# A nanobody against an HMG box protein

The target is an HMG box domain-containing protein from Diversispora epigaea.

Target sequence: MNSFDTLLANINRNNIHPPPEIEEVLNFFNSKKPMRDYNRCHTYKIFRYSVAKECKRIGEFNAILIGRTTNHLWNTSTSQEKAEYFNLAQRLYKKNKIYPTRRSSERKSITTVI

Starting nanobody, numbered sequentially along the chain: QVQLQESGGGLVQAGDSLRLSCAASGRYSNTMRKGWFRQAPGKEREFVAASRRLTLAPDSVKGRFTISRNNAKNTVYLQMNSLKPEDTAVYYCVANKSWGRSLNSPGASGGYWGQGTQVTVSS

The predicted pose of the binder on its target:
């Protein structure tokens, strides 16, 4: 069994569907650089966040494998499951339009050990 | 064939440190990669750290936990600093020949698991 098949077998879909609460998504994206373009937060980026979180819970951190897994799980998601992620993306976009986007903060990114 | 014995858990206050130990025994146990998972009440088990993959950790523990080993004692350690109530969990040592090799998931290939040691962090 290859690493991709093994990862898929251990994924708990209930950790991916339904989508996370909007506050969790906001906290995640606000912690990233560049802190800003939530006006363009795509449905796929939110879905990838959920898949990556589940992969990392299992102990898989390889970005290429996470990306392949994200694509596979999206393509095998139901229309309702995809719509729920689309709804979350729309709510995130609307939240950014109603409240002013925070000015970019100069957080130091330390990408060494961790 | 492989036995893992965790020790070092206990009740501590937020901000404290603890060091967990996992002593391994059994044939070929010294060639297996070892690491730590934890399970908080009502939650699924989650990966914490793996030997020889020191840069891999969940965001919730990054910068606070480190893994090390003493090969002569066939023991791995989890040093946990700046403990938070959210770190309250049973901590498991896991040994797996495939773990951390290639792209295999640590829990997927039937690793050996210790019985766990309770860590409780009060506020």
């Amino acid at each position: 069994m290859n690493s991709f098949d093994t990862l898929l077998a251990n994924i708990n879909r209930n950790n991916i569907h339904p989508p996370p609460e909007i506050e969790e998504v906001l906290n995640f994206f606000n912690s990233k650089k560049p802190m800003r373009d939530y006006n363009r937060c795509h449905t796929y980026k939110i879905f990838r966040y959920s898949v990556a979180k589940e992969c990392k819970r299992i102990g898989e951190f390889n970005a290429i494998l996470i990306g392949r897994t994200t694509n596979h799980l999206w393509n095998t998601s139901t229309s309702q499951e995809k719509a729920e992620y689309f709804n979350l993306a729309q709510r995130l976009y609307k939240k950014n339009k109603i409240y002013p986007t925070r000015r970019s903060s100069e957080r130091k990114s330390i990408t060494t050990v961790i | 064939q492989v036995q893992l014995q965790e020790s070092g858990g206990g009740l501590v206050q937020a901000g404290d440190s603890l060091r967990l130990s996992c002593a391994a025994s059994g044939r070929y146990s010294n060639t297996m990669r070892k690491g730590w998972f934890r399970q908080a009440p009502g939650k699924e088990r989650e990966f914490v750290a793996a030997s020889r993959r020191l840069t891999l950790a969940p965001d919730s523990v990054k910068g606070r936990f480190t893994i090390s080993r003493n090969n002569a004692k066939n023991t791995v350690y989890l040093q946990m600093n700046s403990l938070k109530p959210e770190d309250t969990a049973v901590y498991y040592c896991v040994a797996n020949k495939s773990w951390g090799r290639s792209l295999n998931s640590p829990g997927a290939s039937g690793g050996y698991w210790g019985q766990g040691t309770q860590v409780t962090v009060s506020s």

All structures and outcomes described here are a structural model's predictions, plausible but not verified by experiment.

## CDR2 and CDR3 along the target surface

The first mutant is Leu56Asp, in the binder's CDR2, where leucine rests against the target's Phe61. The mutation likely makes the binder looser than the starting design, which remains the baseline. The mutant has no reliable predicted placement on the target. A charged carboxylate is probably a poor partner for a nonpolar ring.

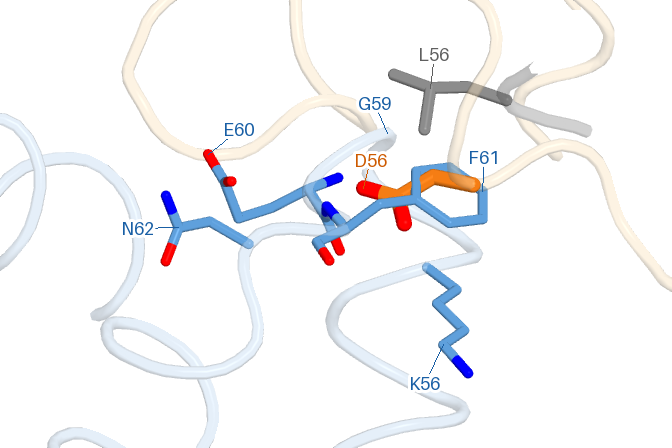
Leu56Asp laid onto the earlier pose near target Lys56 and Gly59 to Asn62, with the old side chain gray, the new one orange and target residues blue. Here and below, any dashes link polar atoms that lie close in one sampled model; only those that persist from model to model count as bonds in the text.

Ser105Phe replaces a CDR3 serine that only grazes target Ile58 and Glu60. Introduce it and predicted binding improves, so it joins the baseline. The phenylalanine lies against target Gly59. Glycine has no side chain, which may leave room for a flat ring to approach the backbone.

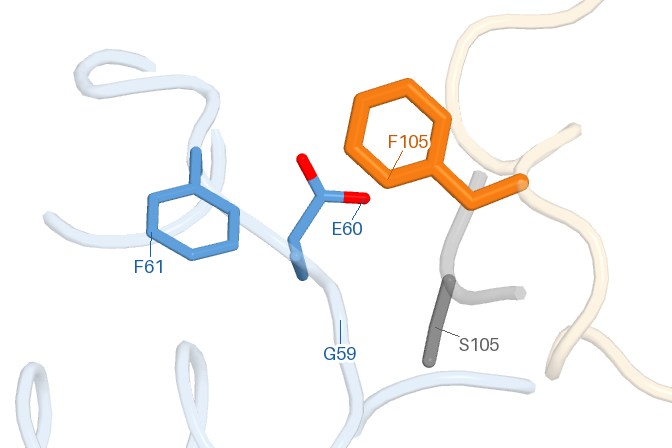
Ser105Phe with target Gly59, Glu60 and Phe61.

Next door, Pro106Tyr replaces a proline with no lasting target contact. Taken on its own, it appears to favor binding in the model, and it is carried forward. The tyrosine packs against target Thr6, Leu7, Asn10, Ile58 and Glu60, hydrogen-bonds to Glu60, and makes a backbone hydrogen bond to Asn10. The gain probably comes from one residue bridging two target helices and a loop.

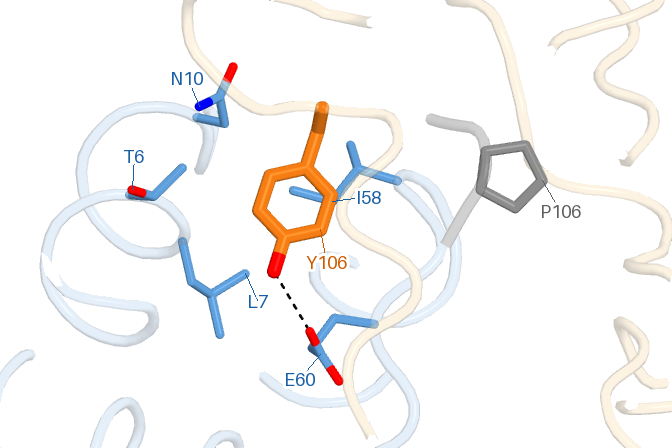
Pro106Tyr with target Thr6, Leu7, Asn10, Ile58 and Glu60.

Leu103Ser shrinks a CDR3 residue that brushes target Gly59. With it present, the binder's hold is expected to loosen, so leucine stays. The serine hydrogen-bonds to target Glu60, but the binder shifts: its Ser102 loses a hydrogen bond to Glu60, and its Tyr106 leaves target Thr6 and Leu7. Bulk at 103 may help keep CDR3 seated.

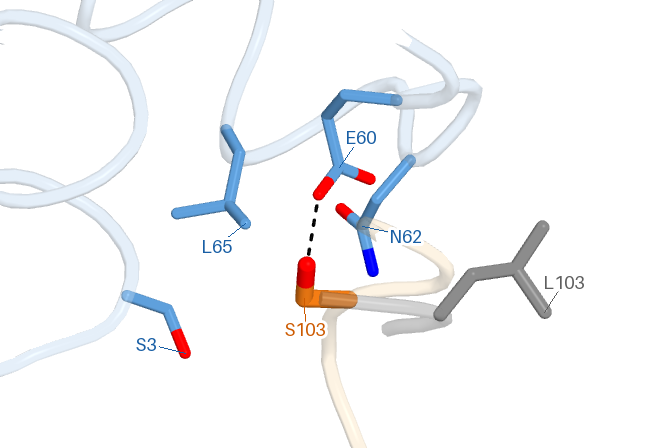
Leu103Ser with target Ser3, Glu60, Asn62 and Leu65.

Leu103Phe puts a ring in place of the same leucine beside target Gly59. It likely makes the binder neither tighter nor looser, and is not kept. Phenylalanine skims Gly59 just as leucine does, suggesting that it supplies bulk without finding more surface to cover.

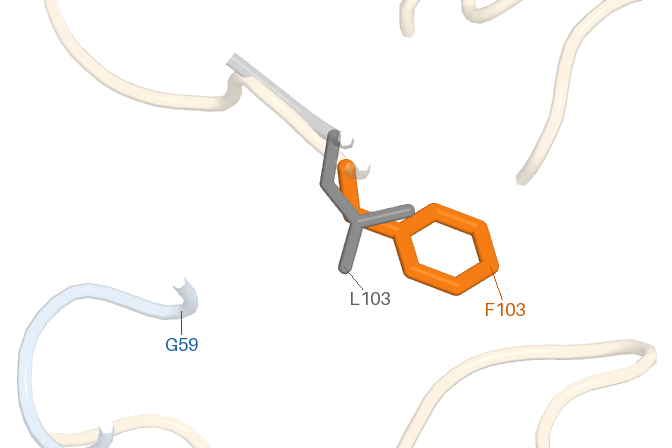
Leu103Phe with target Gly59.

## Around the target's Phe61 and Asn10

Leu56Val shortens the binder's side chain against target Phe61. The result is no shift in predicted binding, and the baseline stands. Valine still reaches the ring, so a smaller nonpolar group seems enough to maintain this contact.

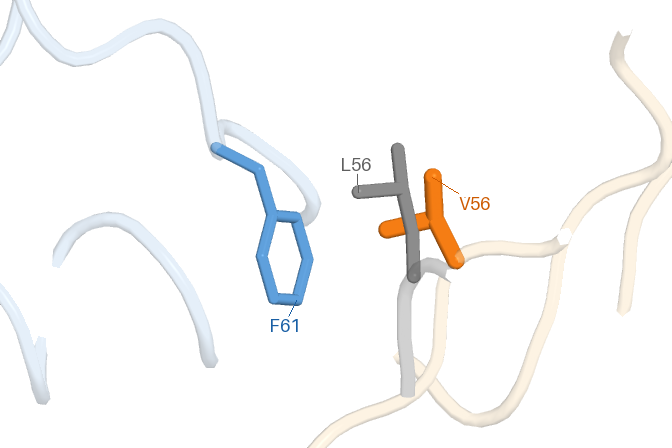
Leu56Val with target Phe61.

Tyr106Glu replaces the binder's ring that spans target Thr6, Leu7, Asn10, Ile58 and Glu60. By itself, it appears to disfavor binding in the model, and it is dropped. Glutamate makes only glancing contact with Asn10. It gives up the packing, and its charge may also be repelled by Glu60.

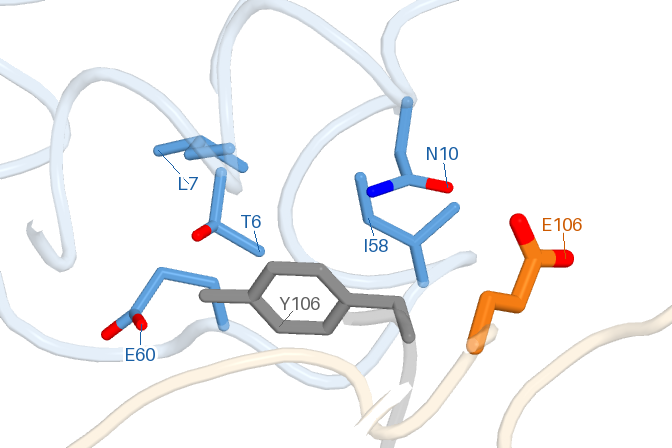
Tyr106Glu with target Thr6, Leu7, Asn10, Ile58 and Glu60.

Leu103Tyr returns to the binder's leucine at the edge of target Gly59. With tyrosine there, predicted binding holds about level, and the baseline is unchanged. The new side chain has no consistent target contact, which fits the idea that size matters more at 103 than any particular interaction.

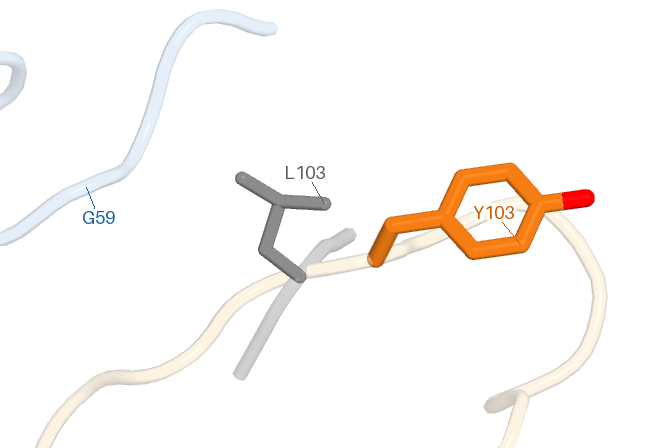
Leu103Tyr with target Gly59.

Arg101Leu removes a positive charge from CDR3, at a residue that just reaches target Asn62. It likely leaves the binder about as tight as the baseline, and is not adopted. Leucine touches Asn62 just as lightly, so the charge seems to contribute little in this pose.

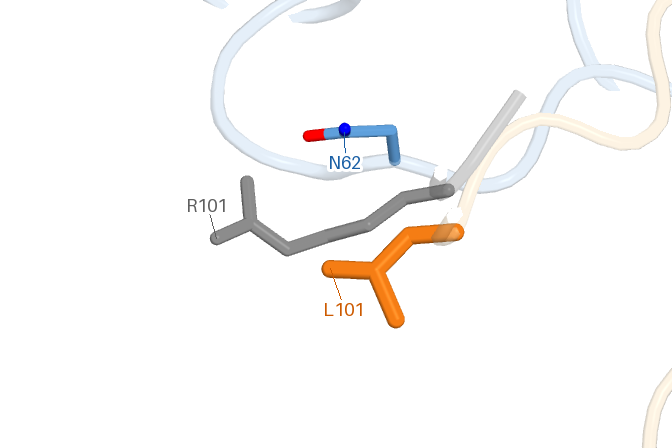
Arg101Leu with target Asn62.

Leu56Phe swaps the binder's leucine on target Phe61 for an aromatic residue. Make this mutation and predicted binding stays much the same, so leucine remains. The new ring packs against Phe61, and the binder's Leu103 now does too, but this extra contact brings no clear benefit.

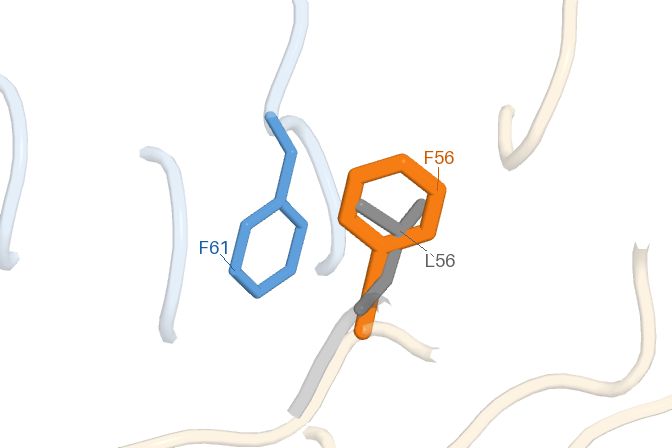
Leu56Phe with target Phe61.

Tyr106Met puts a flexible, nonpolar chain in place of the binder's tyrosine among target Thr6, Leu7, Asn10, Ile58 and Glu60. On its own, it is predicted to work against binding, and tyrosine is retained. Methionine covers only Asn10 and Ile58, while the binder's Glu44 gains contact with target Asn12. Hydrophobicity alone seems insufficient without tyrosine's broad ring and its hydrogen bond to Glu60.

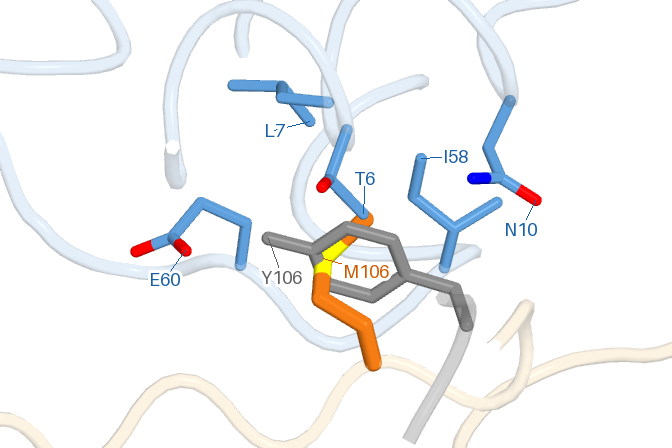
Tyr106Met with target Thr6, Leu7, Asn10, Ile58 and Glu60.

Leu56Tyr offers target Phe61 a hydroxyl-bearing ring in place of the binder's leucine. Provided it is present, the binder's hold is expected to tighten, and this mutant becomes the baseline. Tyrosine packs against both Phe61 and target Lys56. The binder's Leu54 also settles against Phe61, and its Arg101 forms hydrogen bonds with that residue's backbone. Since phenylalanine gives no gain, the hydroxyl is the likely difference, perhaps extending the reach toward Lys56 and adjusting the fit around Phe61.

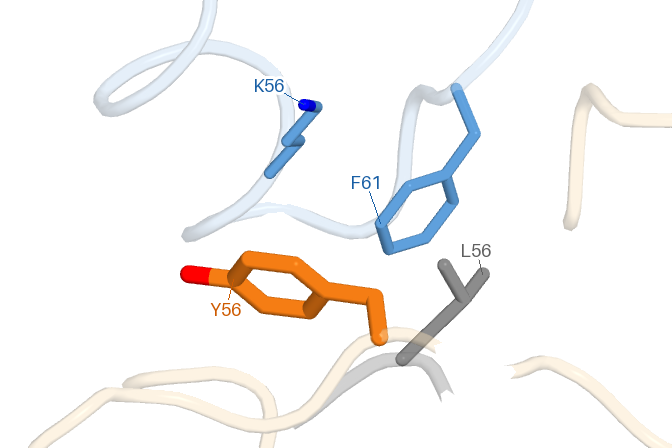
Leu56Tyr with target Lys56 and Phe61.

## CDR3 and CDR1 positions

Asn104Leu changes a CDR3 residue that lightly touches target Gly59 in this baseline. It likely makes a looser binder and is set aside. Leucine grazes target Ser3, while the binder's Arg101 loses its packing and hydrogen bonds with target Phe61. Asparagine may support the shape of CDR3 more than it binds directly.

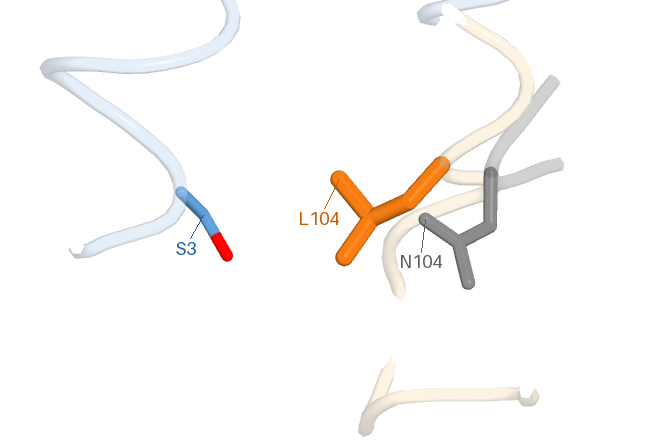
Asn104Leu with target Ser3.

Phe105Tyr adds a hydroxyl to a binder ring that by now only brushes target Ile58. What you get is a steep decline in predicted binding, so phenylalanine stays. Tyrosine finds no stable target contact. The binder's Leu54 leaves target Phe61, its Tyr56 leaves target Lys56, and its Arg101 loses the backbone-to-backbone hydrogen bond with Phe61. The hydroxyl may be hard to accommodate at the ring's tip, though the old residue's slight contact does not explain so large an effect.

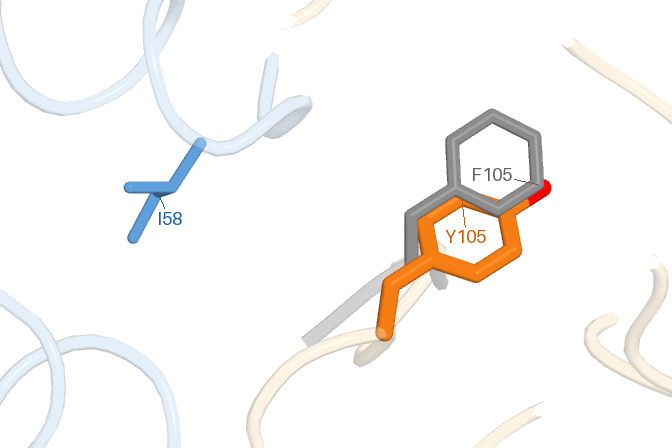
Phe105Tyr with target Ile58.

Lys34Met alters a CDR1 residue with no regular target contact. Taken alone, it appears to disfavor binding in the model, and it is not kept. Methionine makes no steady contact either, yet the binder's Leu54 loses its packing on target Phe61 and its Arg101 loses its hydrogen bonds there. The effect is presumably indirect, and the contacts do not reveal its cause.

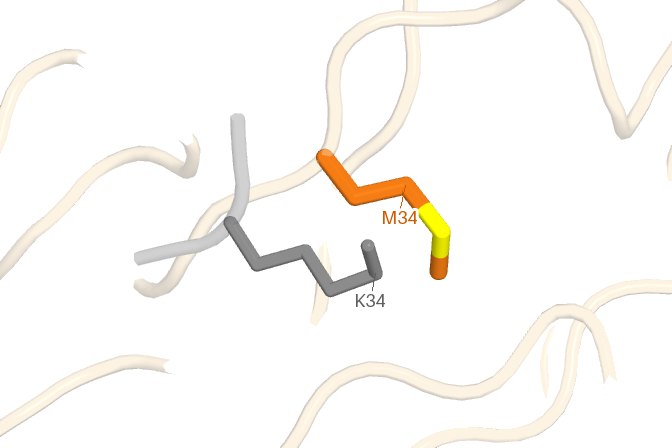
Lys34Met, with no target residue near enough to be drawn.

Arg101Ser shortens a binder residue that now packs against target Phe61 and hydrogen-bonds to the backbone of Phe61 and Asn62. With serine present, the hold is predicted to loosen, so arginine remains. Serine hydrogen-bonds only to Asn62, and the binder's Leu103 loses its packing and backbone hydrogen bond with target Gly59. A long side chain may steady this stretch of CDR3. The neutral leucine mutant predates these Phe61 contacts, so it cannot tell us whether arginine itself is needed.

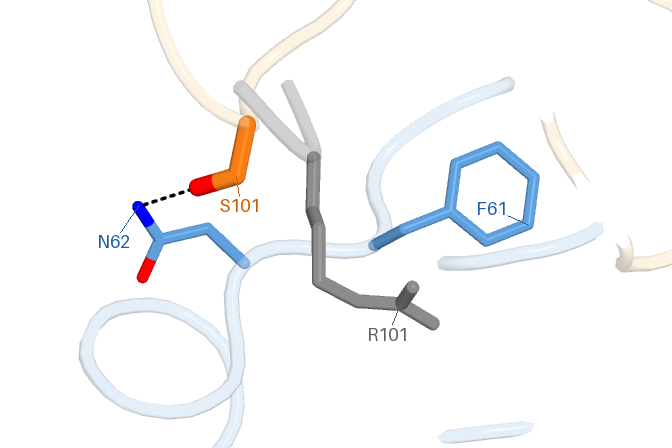
Arg101Ser with target Phe61 and Asn62.

Gly107Tyr adds a large side chain where the binder's CDR3 passes lightly over target Thr6 and Asn10. It likely makes the binder looser than the baseline, which is retained. Tyrosine packs against target Thr6 and Ile58 and hydrogen-bonds to the backbone of Ser3, but the binder moves and its Arg101 loses its grip on target Phe61. Making room for the ring probably costs more than the new contacts return.

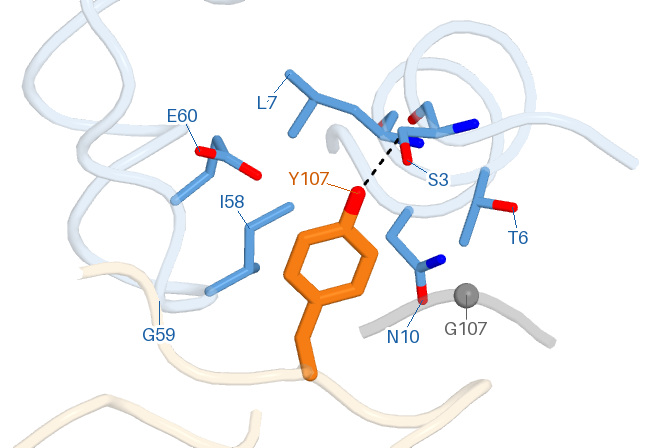
Gly107Tyr with target Ser3, Thr6, Leu7, Asn10 and Ile58 to Glu60.

## The whole interface

The best design carries Leu56Tyr, Ser105Phe and Pro106Tyr. It is predicted to bind far better than the starting nanobody, with moderate confidence in the modelled interface.

Final sequence: QVQLQESGGGLVQAGDSLRLSCAASGRYSNTMRKGWFRQAPGKEREFVAASRRLTYAPDSVKGRFTISRNNAKNTVYLQMNSLKPEDTAVYYCVANKSWGRSLNFYGASGGYWGQGTQVTVSS

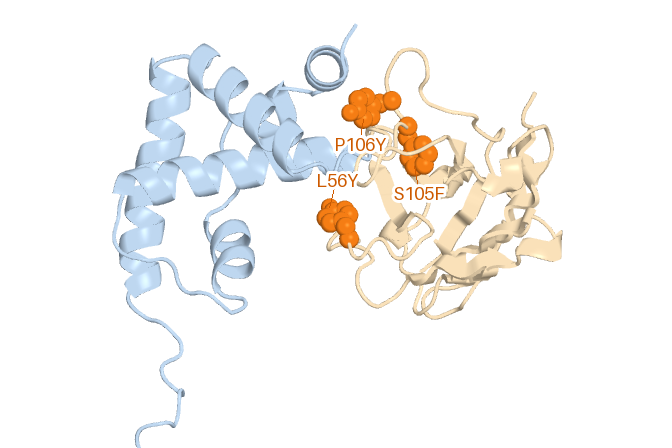
The final complex, with the target pale blue, the binder pale orange and the mutated side chains as orange spheres.

The predictions favor a binder that grips the target from Lys56 to Asn62 while reaching across to Thr6, Leu7 and Asn10. The binder's framework supplies a base, untested by mutation: Phe37 packs against target Ile58, Glu44 forms a salt bridge with target Arg57, and Arg45 and Phe47 hydrogen-bond to Arg57 through their backbones.

On that base, the binder's favored residues are tyrosine at 106, for broad packing and a hydrogen bond to target Glu60, and tyrosine at 56, to cover target Lys56 and Phe61. Position 105 prefers phenylalanine, a ring without a hydroxyl. Positions 101 and 103, whose backbones pair with the target's loop, do better with large side chains than with serine.

The predictions argue against acidic residues at binder positions 56 and 106, methionine at 106 and a bulky ring at 107. They also favor leaving the binder's Lys34 and Asn104 in place, since even residues that hardly meet the target can affect the modelled grip on its Phe61.